Reading the interface of a minibinder for a fumarylacetoacetase-like protein

The starting design is an 88-residue minibinder that lays its first helix across the target, with its second and third helices adding contacts along the sides. The target is a fumarylacetoacetase-like C-terminal domain-containing protein from Pseudomonadota. All structures and binding outcomes here are computed predictions, with no experimental measurements behind them.

Target sequence: MNHLFAPEAPVSLTIHGSDQTFPVRRVYCVGRNYAAHAREMGFDPEREPPFFFCKPADAVVPVAAGSTLELAYPSQTGNYHYEIELVAAIGKGGCDIPLEQAEEHVWGYAVGLDMTRRDLQMRMREMGRPWEIGKAFDRSAPIGPLYPASQVGHPRHAAISLQVDGEDRQRSDIDQLIWSVAETVSYLSRFFELRPGDLVFTGTPEGVGAVERGERMLGAIDGLGELSVRVV

Starting binder sequence: PSREQINFFYEALSPMLDYAYALVEERAEAREAGDEEKLRKVEREFEEMLEKTREFFAKKGKEKGSPEDYRELAEEAVARLRAVWDAN

Structure prediction before any mutation:
Amino acid sequence: MNHLFAPEAPVSLTIHGSDQTFPVRRVYCVGRNYAAHAREMGFDPEREPPFFFCKPADAVVPVAAGSTLELAYPSQTGNYHYEIELVAAIGKGGCDIPLEQAEEHVWGYAVGLDMTRRDLQMRMREMGRPWEIGKAFDRSAPIGPLYPASQVGHPRHAAISLQVDGEDRQRSDIDQLIWSVAETVSYLSRFFELRPGDLVFTGTPEGVGAVERGERMLGAIDGLGELSVRVV
Amino acid sequence: PSREQINFFYEALSPMLDYAYALVEERAEAREAGDEEKLRKVEREFEEMLEKTREFFAKKGKEKGSPEDYRELAEEAVARLRAVWDAN
């Protein structure tokens, strides 16, 4: 096989406790998967259920344990937003996965950031257009080390948080997910053939907001370490 | 507007837009079905959503001691929500 140019190796996550890496195939994301904000406003969260969107696999930036990623402020935005998320990694593929089997398909978990060009995303959203320029841009998915489920189980309760320069900006628990990880995997598999290497960003809690050049984001989920990113 | 005000605006507007599009879809369904009772209900719910939007911003404005700034942000949010409603 003679390609016109050499294909790039897949972006791969580090694995906690292993010298192996996890090659990324696809990145699926869930929007509106924490209910607290809708309930605070008096809106019925069932009227606005969670939904899926994607990021390209090569938008992922793996961040090794103990490292701080320097992440350039992206072009075309005045509102570069963080979103702290639990990321589930698929180790066993399938389609139409029954809910009671869904956890068996998850190989591990990581801390991730769904970085967003908020002004672009909102403009597209207001026009009823796809959100790729706001969500699916280069380096929009920093992800920390992957923790195997064999080591951490399948957490249903864990504090999830983000600080910017030591100030709390997001703080919640993954038990506040509208769709659990298992439900998300099951529902997603109805529309896509899941395969090993697929990642699922499971949504972000309240407190999303802008980050500026020079600021450091520190994301954490209990049992899954930390993700450190400085905007430059 | 300040960074804090801009962050609050987008964090608040996001779920409000979701609600607006859900109501737009329900309005379209009621129109296609000829269901006048449901159409009037959905239109009422949209106006109620706009008022809740104003109340949400007003509460924040009191908390921050900047009621006029947040009233202006509320009217911007309402204008964007109404533009979505009117365009559909």
């Amino acid at each position: 096989m003679n390609h016109l140019f050499a294909p790039e190796a897949p972006v791969s996550l580090t694995i906690h406790g292993s010298d192996q890496t996890f090659p990324v195939r696809r990145v699926y994301c869930v929007g509106r998967n924490y209910a607290a904000h809708a309930r605070e406003m008096g809106f019925d969260p069932e009227r606005e259920p969670p939904f899926f969107f994607c990021k390209p696999a090569d938008a992922v930036v793996p961040v090794a344990a103990g490292s701080t990623l320097e992440l350039a402020y992206p072009s075309q935005t005045g509102n570069y937003h963080y979103e702290i998320e639990l990321v589930a990694a698929i180790g066993k593929g399938g389609c139409d996965i029954p809910l009671e089997q869904a956890e068996e398909h998850v190989w591990g978990y990581a801390v991730g950031l769904d970085m967003t060009r908020r002004d672009l995303q909102m403009r597209m959203r207001e026009m009823g257009r796809p959100w790729e320029i706001g969500k699916a841009f280069d380096r929009s998915a920093p992800i920390g080390p992957l923790y195997p489920a064999s080591q951490v189980g399948h957490p249903r309760h864990a504090a999830i948080s983000l600080q910017v320069d030591g100030e709390d900006r997001q703080r919640s628990d993954i038990d506040q997910l509208i769709w659990s990880v298992a439900e998300t995997v099951s529902y997603l598999s109805r529309f896509f053939e899941l395969r090993p290497g697929d990642l699922v960003f499971t949504g972000t809690p309240e407190g999303v907001g802008a980050v500026e050049r020079g600021e450091r984001m520190l994301g954490a989920i209990d049992g899954l370490g930390e993700l450190s990113v400085r905007v430059v | 507007p300040s960074r804090e005000q801009i962050n609050f605006f987008y964090e608040a507007l996001s779920p409000m837009l979701d609600y607006a599009y859900a109501l737009v879809e329900e309005r379209a369904e009621a129109r296609e079905a000829g269901d006048e009772e449901k159409l009037r209900k959905v239109e009422r719910e949209f106006e109620e959503m706009l008022e809740k939007t104003r109340e949400f911003f007003a509460k924040k404005g009191k908390e921050k001691g900047s009621p006029e700034d947040y009233r202006e942000l509320a009217e911007e949010a309402v204008a964007r929500l109404r533009a979505v409603w009117d365009a559909n």

Helix 1 begins beside the target's loop around Gly209, then passes between the target's His37, Met41 and Phe43 on one side and its Met122, Arg125 and Glu126 on the other. Each variant is made from, and compared with, the current lead, meaning the best design so far.

Problem: True or false: F56H, in helix 2, would cost the binder some of its binding to the target.

Solution: False; predicted binding is retained. The binder's Phe56 rests against the target's Glu40 and Met41, whereas histidine keeps only Met41. A backbone hydrogen bond between binder Glu11 and target His37 also disappears. This design seems to tolerate those losses, but nothing is gained, so the starting design remains the current lead.

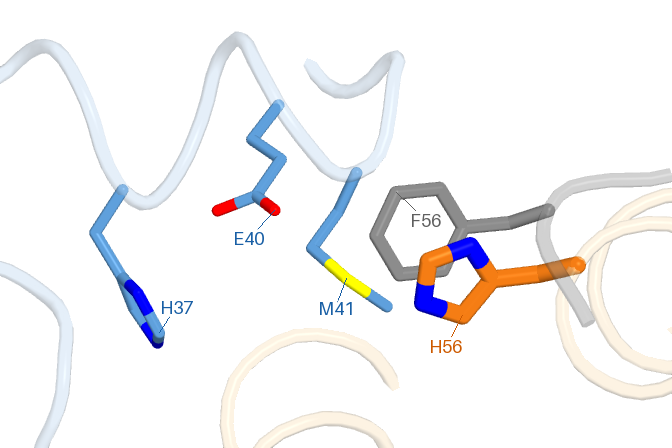
F56H beside target His37, Glu40 and Met41, with the old side chain in gray, the new one in orange and the target's residues in blue. Only one of the repeated predictions is pictured each time, with dashes for its possible hydrogen bonds; some don't hold up in repeat predictions, and the text doesn't count them.

Problem: Is there any binding benefit from R3F, near the start of helix 1?

Solution: None. It is a large predicted liability. The binder's Arg3 forms a salt bridge with target Glu215, despite lying near the positive charge of target Arg169. Phenylalanine removes both the attraction and the possible repulsion, and the binder can no longer be placed on the target with confidence. The salt bridge may help anchor this end of the helix. Arg3 stays.

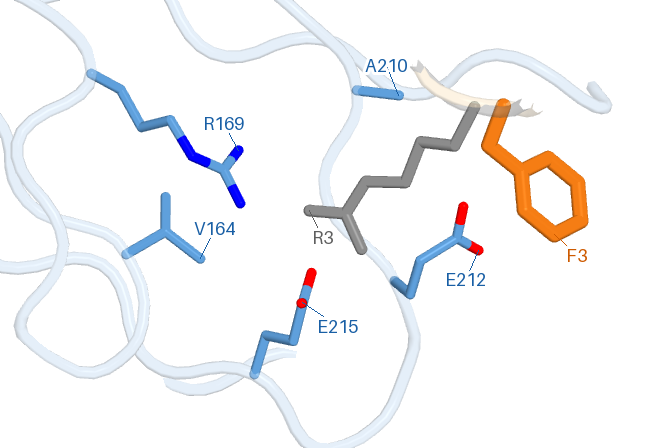
R3F, laid onto the earlier design's pose, near target Arg169, Ala210, Glu212 and Glu215.

Problem: How does S14E, in the middle of helix 1, affect how well the binder recognises the target?

Solution: Predicted recognition improves. The binder's Ser14 hydrogen-bonds to target Arg125. Glutamate keeps the backbone hydrogen bond, forms salt bridges with target Arg118 and Arg125, and lies against Met122. A long acidic side chain plausibly suits this positive patch, even though binder Leu17 loses touch with Met122 and binder Tyr21 loses its bond to the Arg125 backbone. This variant becomes the current lead.

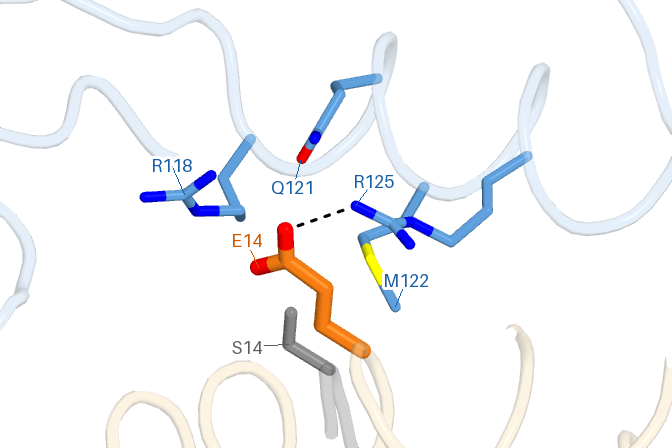
S14E among target Arg118, Gln121, Met122 and Arg125.

Problem: True or false: relative to the current lead, E26R, late in helix 1, would favor binding.

Solution: False; it is predicted to disfavor binding. The binder's Glu26 pairs with target Arg47, while arginine here finds no lasting partner. Other contacts shift too, and binder Tyr19 loses a hydrogen bond to Arg47. Replacing a salt bridge with a like charge is the likely cause, and Glu26 is kept.

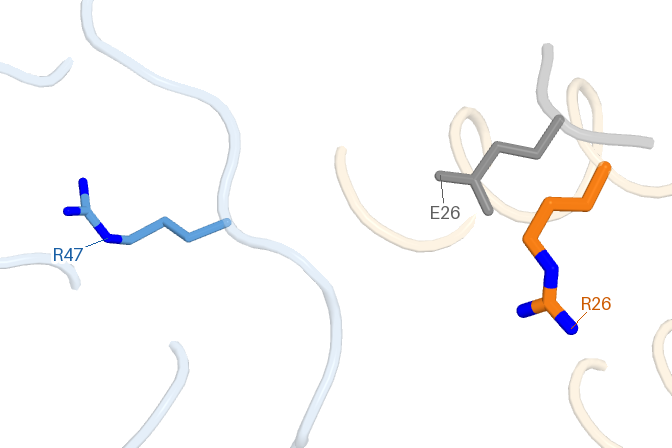
E26R and target Arg47.

Problem: True or false: with S14E in place, F56H would cost the binder some binding.

Solution: True, some predicted binding is lost. In this background the binder's Phe56 touches target His37 and Met41, and histidine again holds only Met41. Binder Tyr10 also loses a hydrogen bond to target Asn79. The value of the larger, less polar ring apparently depends on how the rest of the binder sits. The current lead is unchanged.

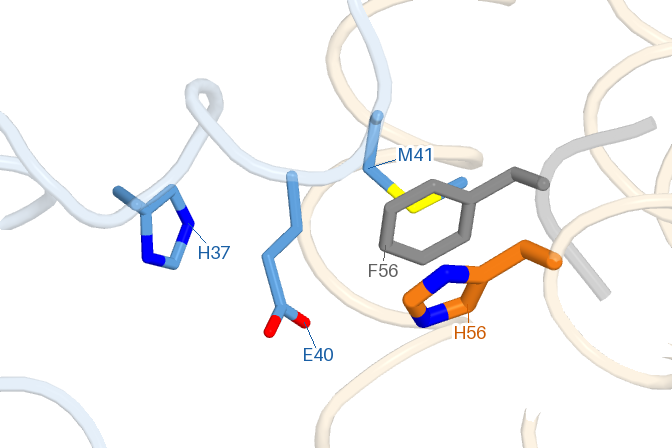
F56H in the S14E background, with target His37, Glu40 and Met41.

Problem: Does M49S, in helix 2, bring any binding benefit?

Solution: No, it is a predicted liability. The binder's Met49 lies against target Phe43, an aromatic loop residue that the short, polar serine scarcely reaches. Lost hydrophobic cover probably accounts for the result, although binder Tyr21 and Ala22 also give up contacts with target Gly128 and Arg47, respectively. Met49 stays.

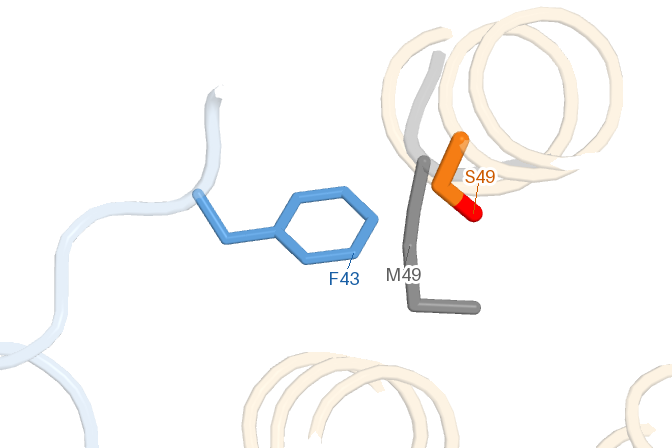
M49S and target Phe43.

Problem: What does E14D do to the binder's recognition of the target?

Solution: Recognition is predicted to suffer. Aspartate carries the same charge as glutamate but is one methylene shorter. It still touches target Met122, yet loses the salt bridges to Arg118 and Arg125 and the backbone hydrogen bond to Arg125. Charge seems to help here only if it can reach its partners. The current lead keeps Glu14.

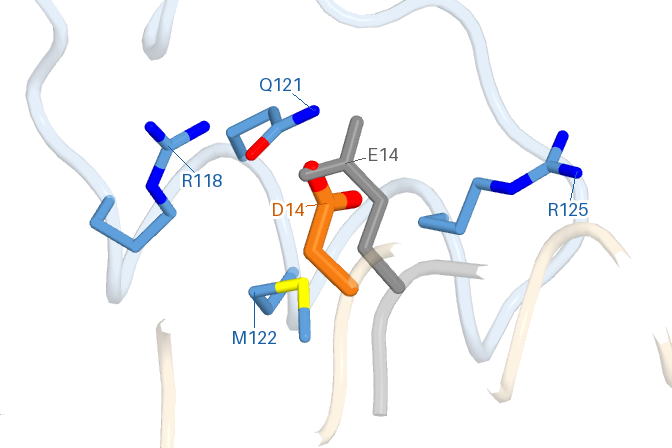
E14D among target Arg118, Gln121, Met122 and Arg125.

Problem: True or false: compared with the current lead, K52V, in helix 2, would favor binding.

Solution: False; the prediction is weaker binding. The binder's Lys52 touches target Phe43 and hydrogen-bonds to the backbone of target Gly42. Valine preserves the Phe43 contact, but its side chain cannot donate a hydrogen bond. That loss may be the cause, along with the loss of binder Tyr10's bond to target Asn79. Lys52 is retained.

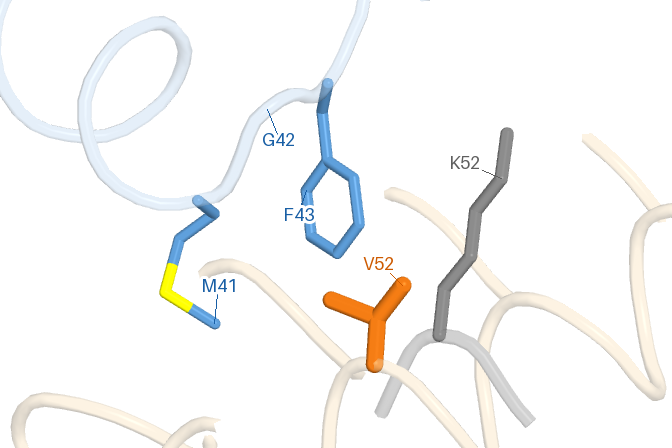
K52V beside target Met41, Gly42 and Phe43.

Problem: True or false: M16A, in helix 1, would cost the binder some of its binding.

Solution: False; it gains predicted binding. The binder's Met16 contacts target Met41 and Phe43, and alanine touches only Phe43. However, binder Thr53 now meets Met41, while binder Glu11 gains contact with target Gly207 and a hydrogen bond to the backbone of target Val208. Removing bulk may let the surrounding residues settle more closely. M16A joins S14E in the current lead.

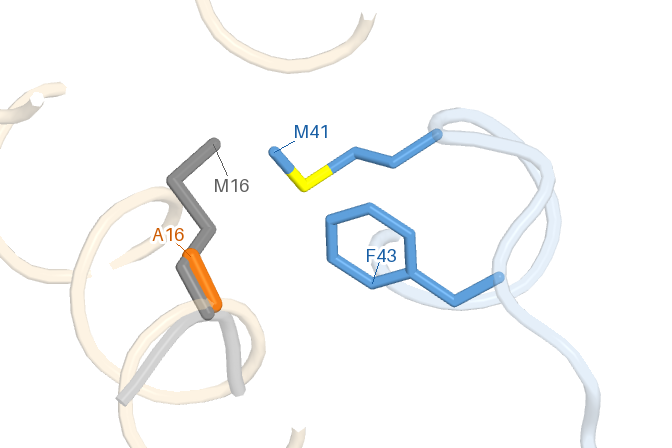
M16A beside target Met41 and Phe43.

Problem: On the S14E/M16A design, is there any binding benefit from F56H?

Solution: None. It is modelled as a liability. Here the binder's Phe56 spans target His37, Glu40 and Met41, and histidine once more retains only Met41. Some contacts appear elsewhere, but binder Glu11 loses those it has just gained, and binder Tyr10 loses its bond to target Asn79. Phenylalanine seems to cover this target helix better, and it stays.

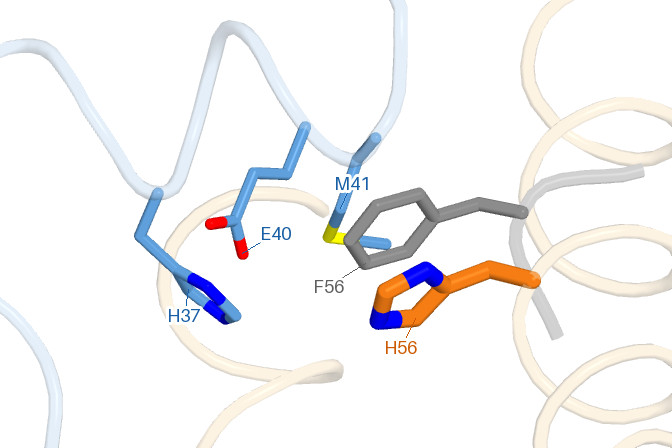
F56H in the S14E/M16A background, with target His37, Glu40 and Met41.

Problem: How should we expect Y21W, in helix 1, to affect recognition of the target?

Solution: Recognition improves in the prediction. The binder's Tyr21 hydrogen-bonds to the backbone of target Glu126 and Gly128. Tryptophan instead bonds to the backbone of Arg125 and rests on Gly128. Glycine leaves the backbone accessible just past the end of this target helix, which may suit a broad ring carrying its own hydrogen-bond donor. Y21W is carried forward.

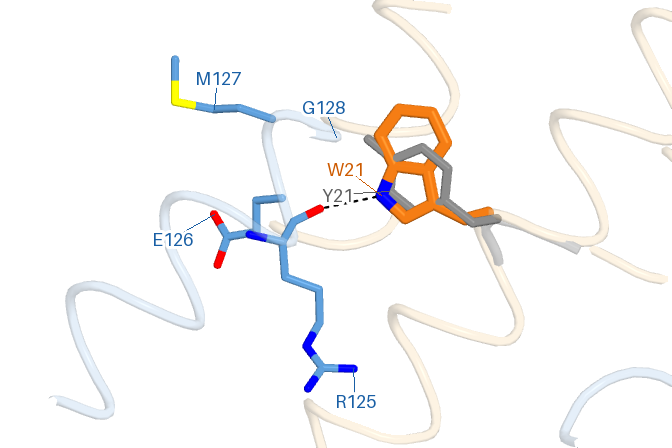
Y21W beside target Arg125, Glu126, Met127 and Gly128.

Problem: True or false: relative to the current lead, W21Q would favor binding.

Solution: False; it is expected to disfavor binding. Glutamine can also donate hydrogen bonds, but it only grazes target Arg125 and Glu126, reproducing neither tryptophan's backbone bond nor its contact with Gly128. Since both aromatic residues do bond to this stretch, a large, rigid ring probably helps hold the donor in position. Trp21 stays.

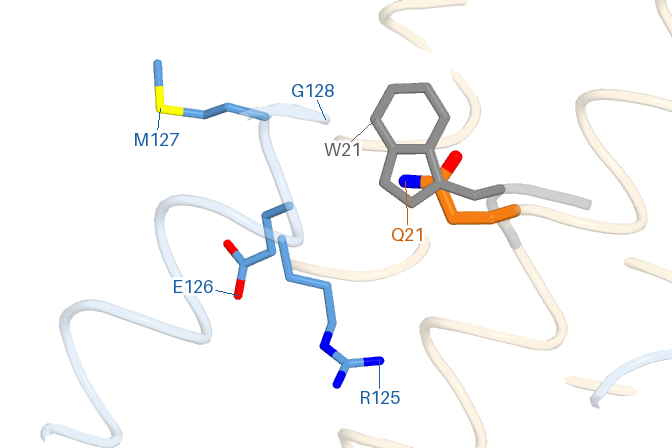
W21Q beside target Arg125, Glu126, Met127 and Gly128.

Problem: True or false: I6E/E14S/P15I, all in helix 1, would cost the binder some binding.

Solution: False; predicted binding increases. The binder's Glu6 hydrogen-bonds to target Asn79, which Ile6 hardly reaches. Returning to Ser14 exchanges a salt bridge with target Arg125 for hydrogen bonds and keeps the Met122 contact. Binder Pro15 only brushes the target in the current lead, whereas Ile15 nestles against target His37, Ala38, Met41 and Phe43.

Filling that largely nonpolar patch could help, as could removing a proline from a helix, but the mutations arrive together and this variant cannot apportion the credit. All three enter the current lead.

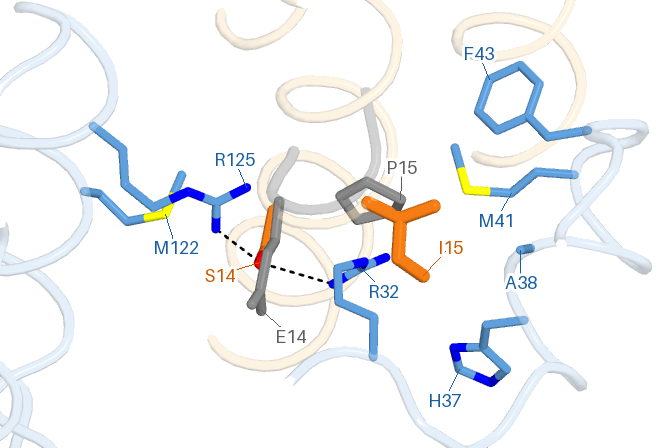
P15I and E14S with target Arg32, His37, Ala38, Met41, Phe43, Met122 and Arg125.

Problem: Is there any binding benefit from D86N, in helix 3?

Solution: No benefit and no harm are predicted. Neither aspartate nor asparagine makes a persistent contact with the target, so the charge here presumably matters little to the interface. The current lead keeps Asp86.

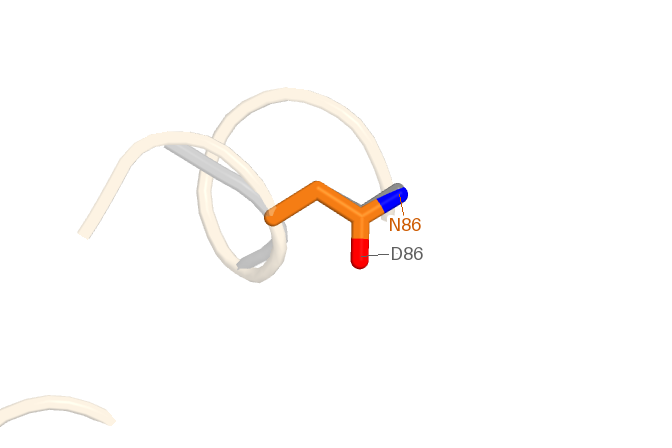
D86N, with no target residue close enough to be drawn.

Problem: What is the effect of E6S on how well the binder recognises the target?

Solution: Predicted recognition looks essentially the same. Serine gives up binder Glu6's hydrogen bond to target Asn79 and only just reaches that residue. The bond therefore seems dispensable, which suggests that the gain from I6E/E14S/P15I does not rest on it. E6S is not adopted.

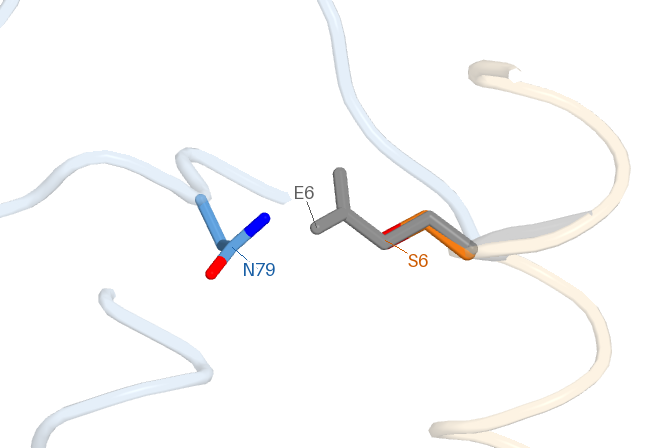
E6S and target Asn79.

The best design overall carries I6E/P15I/M16A/Y21W, with position 14 back at its original serine. It ranks far above the starting design in predicted binding, and its interface is modelled with confidence.

Final binder sequence: PSREQENFFYEALSIALDYAWALVEERAEAREAGDEEKLRKVEREFEEMLEKTREFFAKKGKEKGSPEDYRELAEEAVARLRAVWDAN

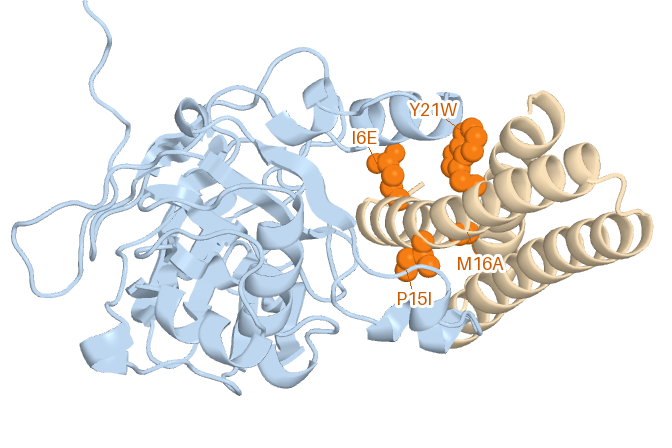
The whole final complex, with the target in pale blue, the binder in pale orange and the side chains that differ from the start as orange spheres.

Against this target, the predictions favor a binder whose first helix carries most of the interface, with complementary charges near its ends: Arg3 for target Glu215, and Glu26 for target Arg47. Between them, binder Asn7, Tyr10, Glu11, Asp18 and Tyr19 supply polar contacts, though no variant tests them. Position 14 does best with a side chain that bonds to target Arg125, as serine and glutamate both can. Position 21 favors a large aromatic donor, preferably tryptophan, against the target backbone from Arg125 to Gly128.

Around target Met41 and Phe43, the predictions favor well-fitted nonpolar side chains: a small Ala16, a long Met49, an aromatic Phe56 and, tested only in combination, Ile15. Binder Lys52 adds a bond to the neighbouring target backbone. Positions 6 and 86 tolerate the single mutations tried. The changes to avoid, by the same predictions, are phenylalanine at 3, a positive charge at 26, aspartate at 14, glutamine at 21, short side chains at 49 and 52, and histidine at 56, which is neutral at best.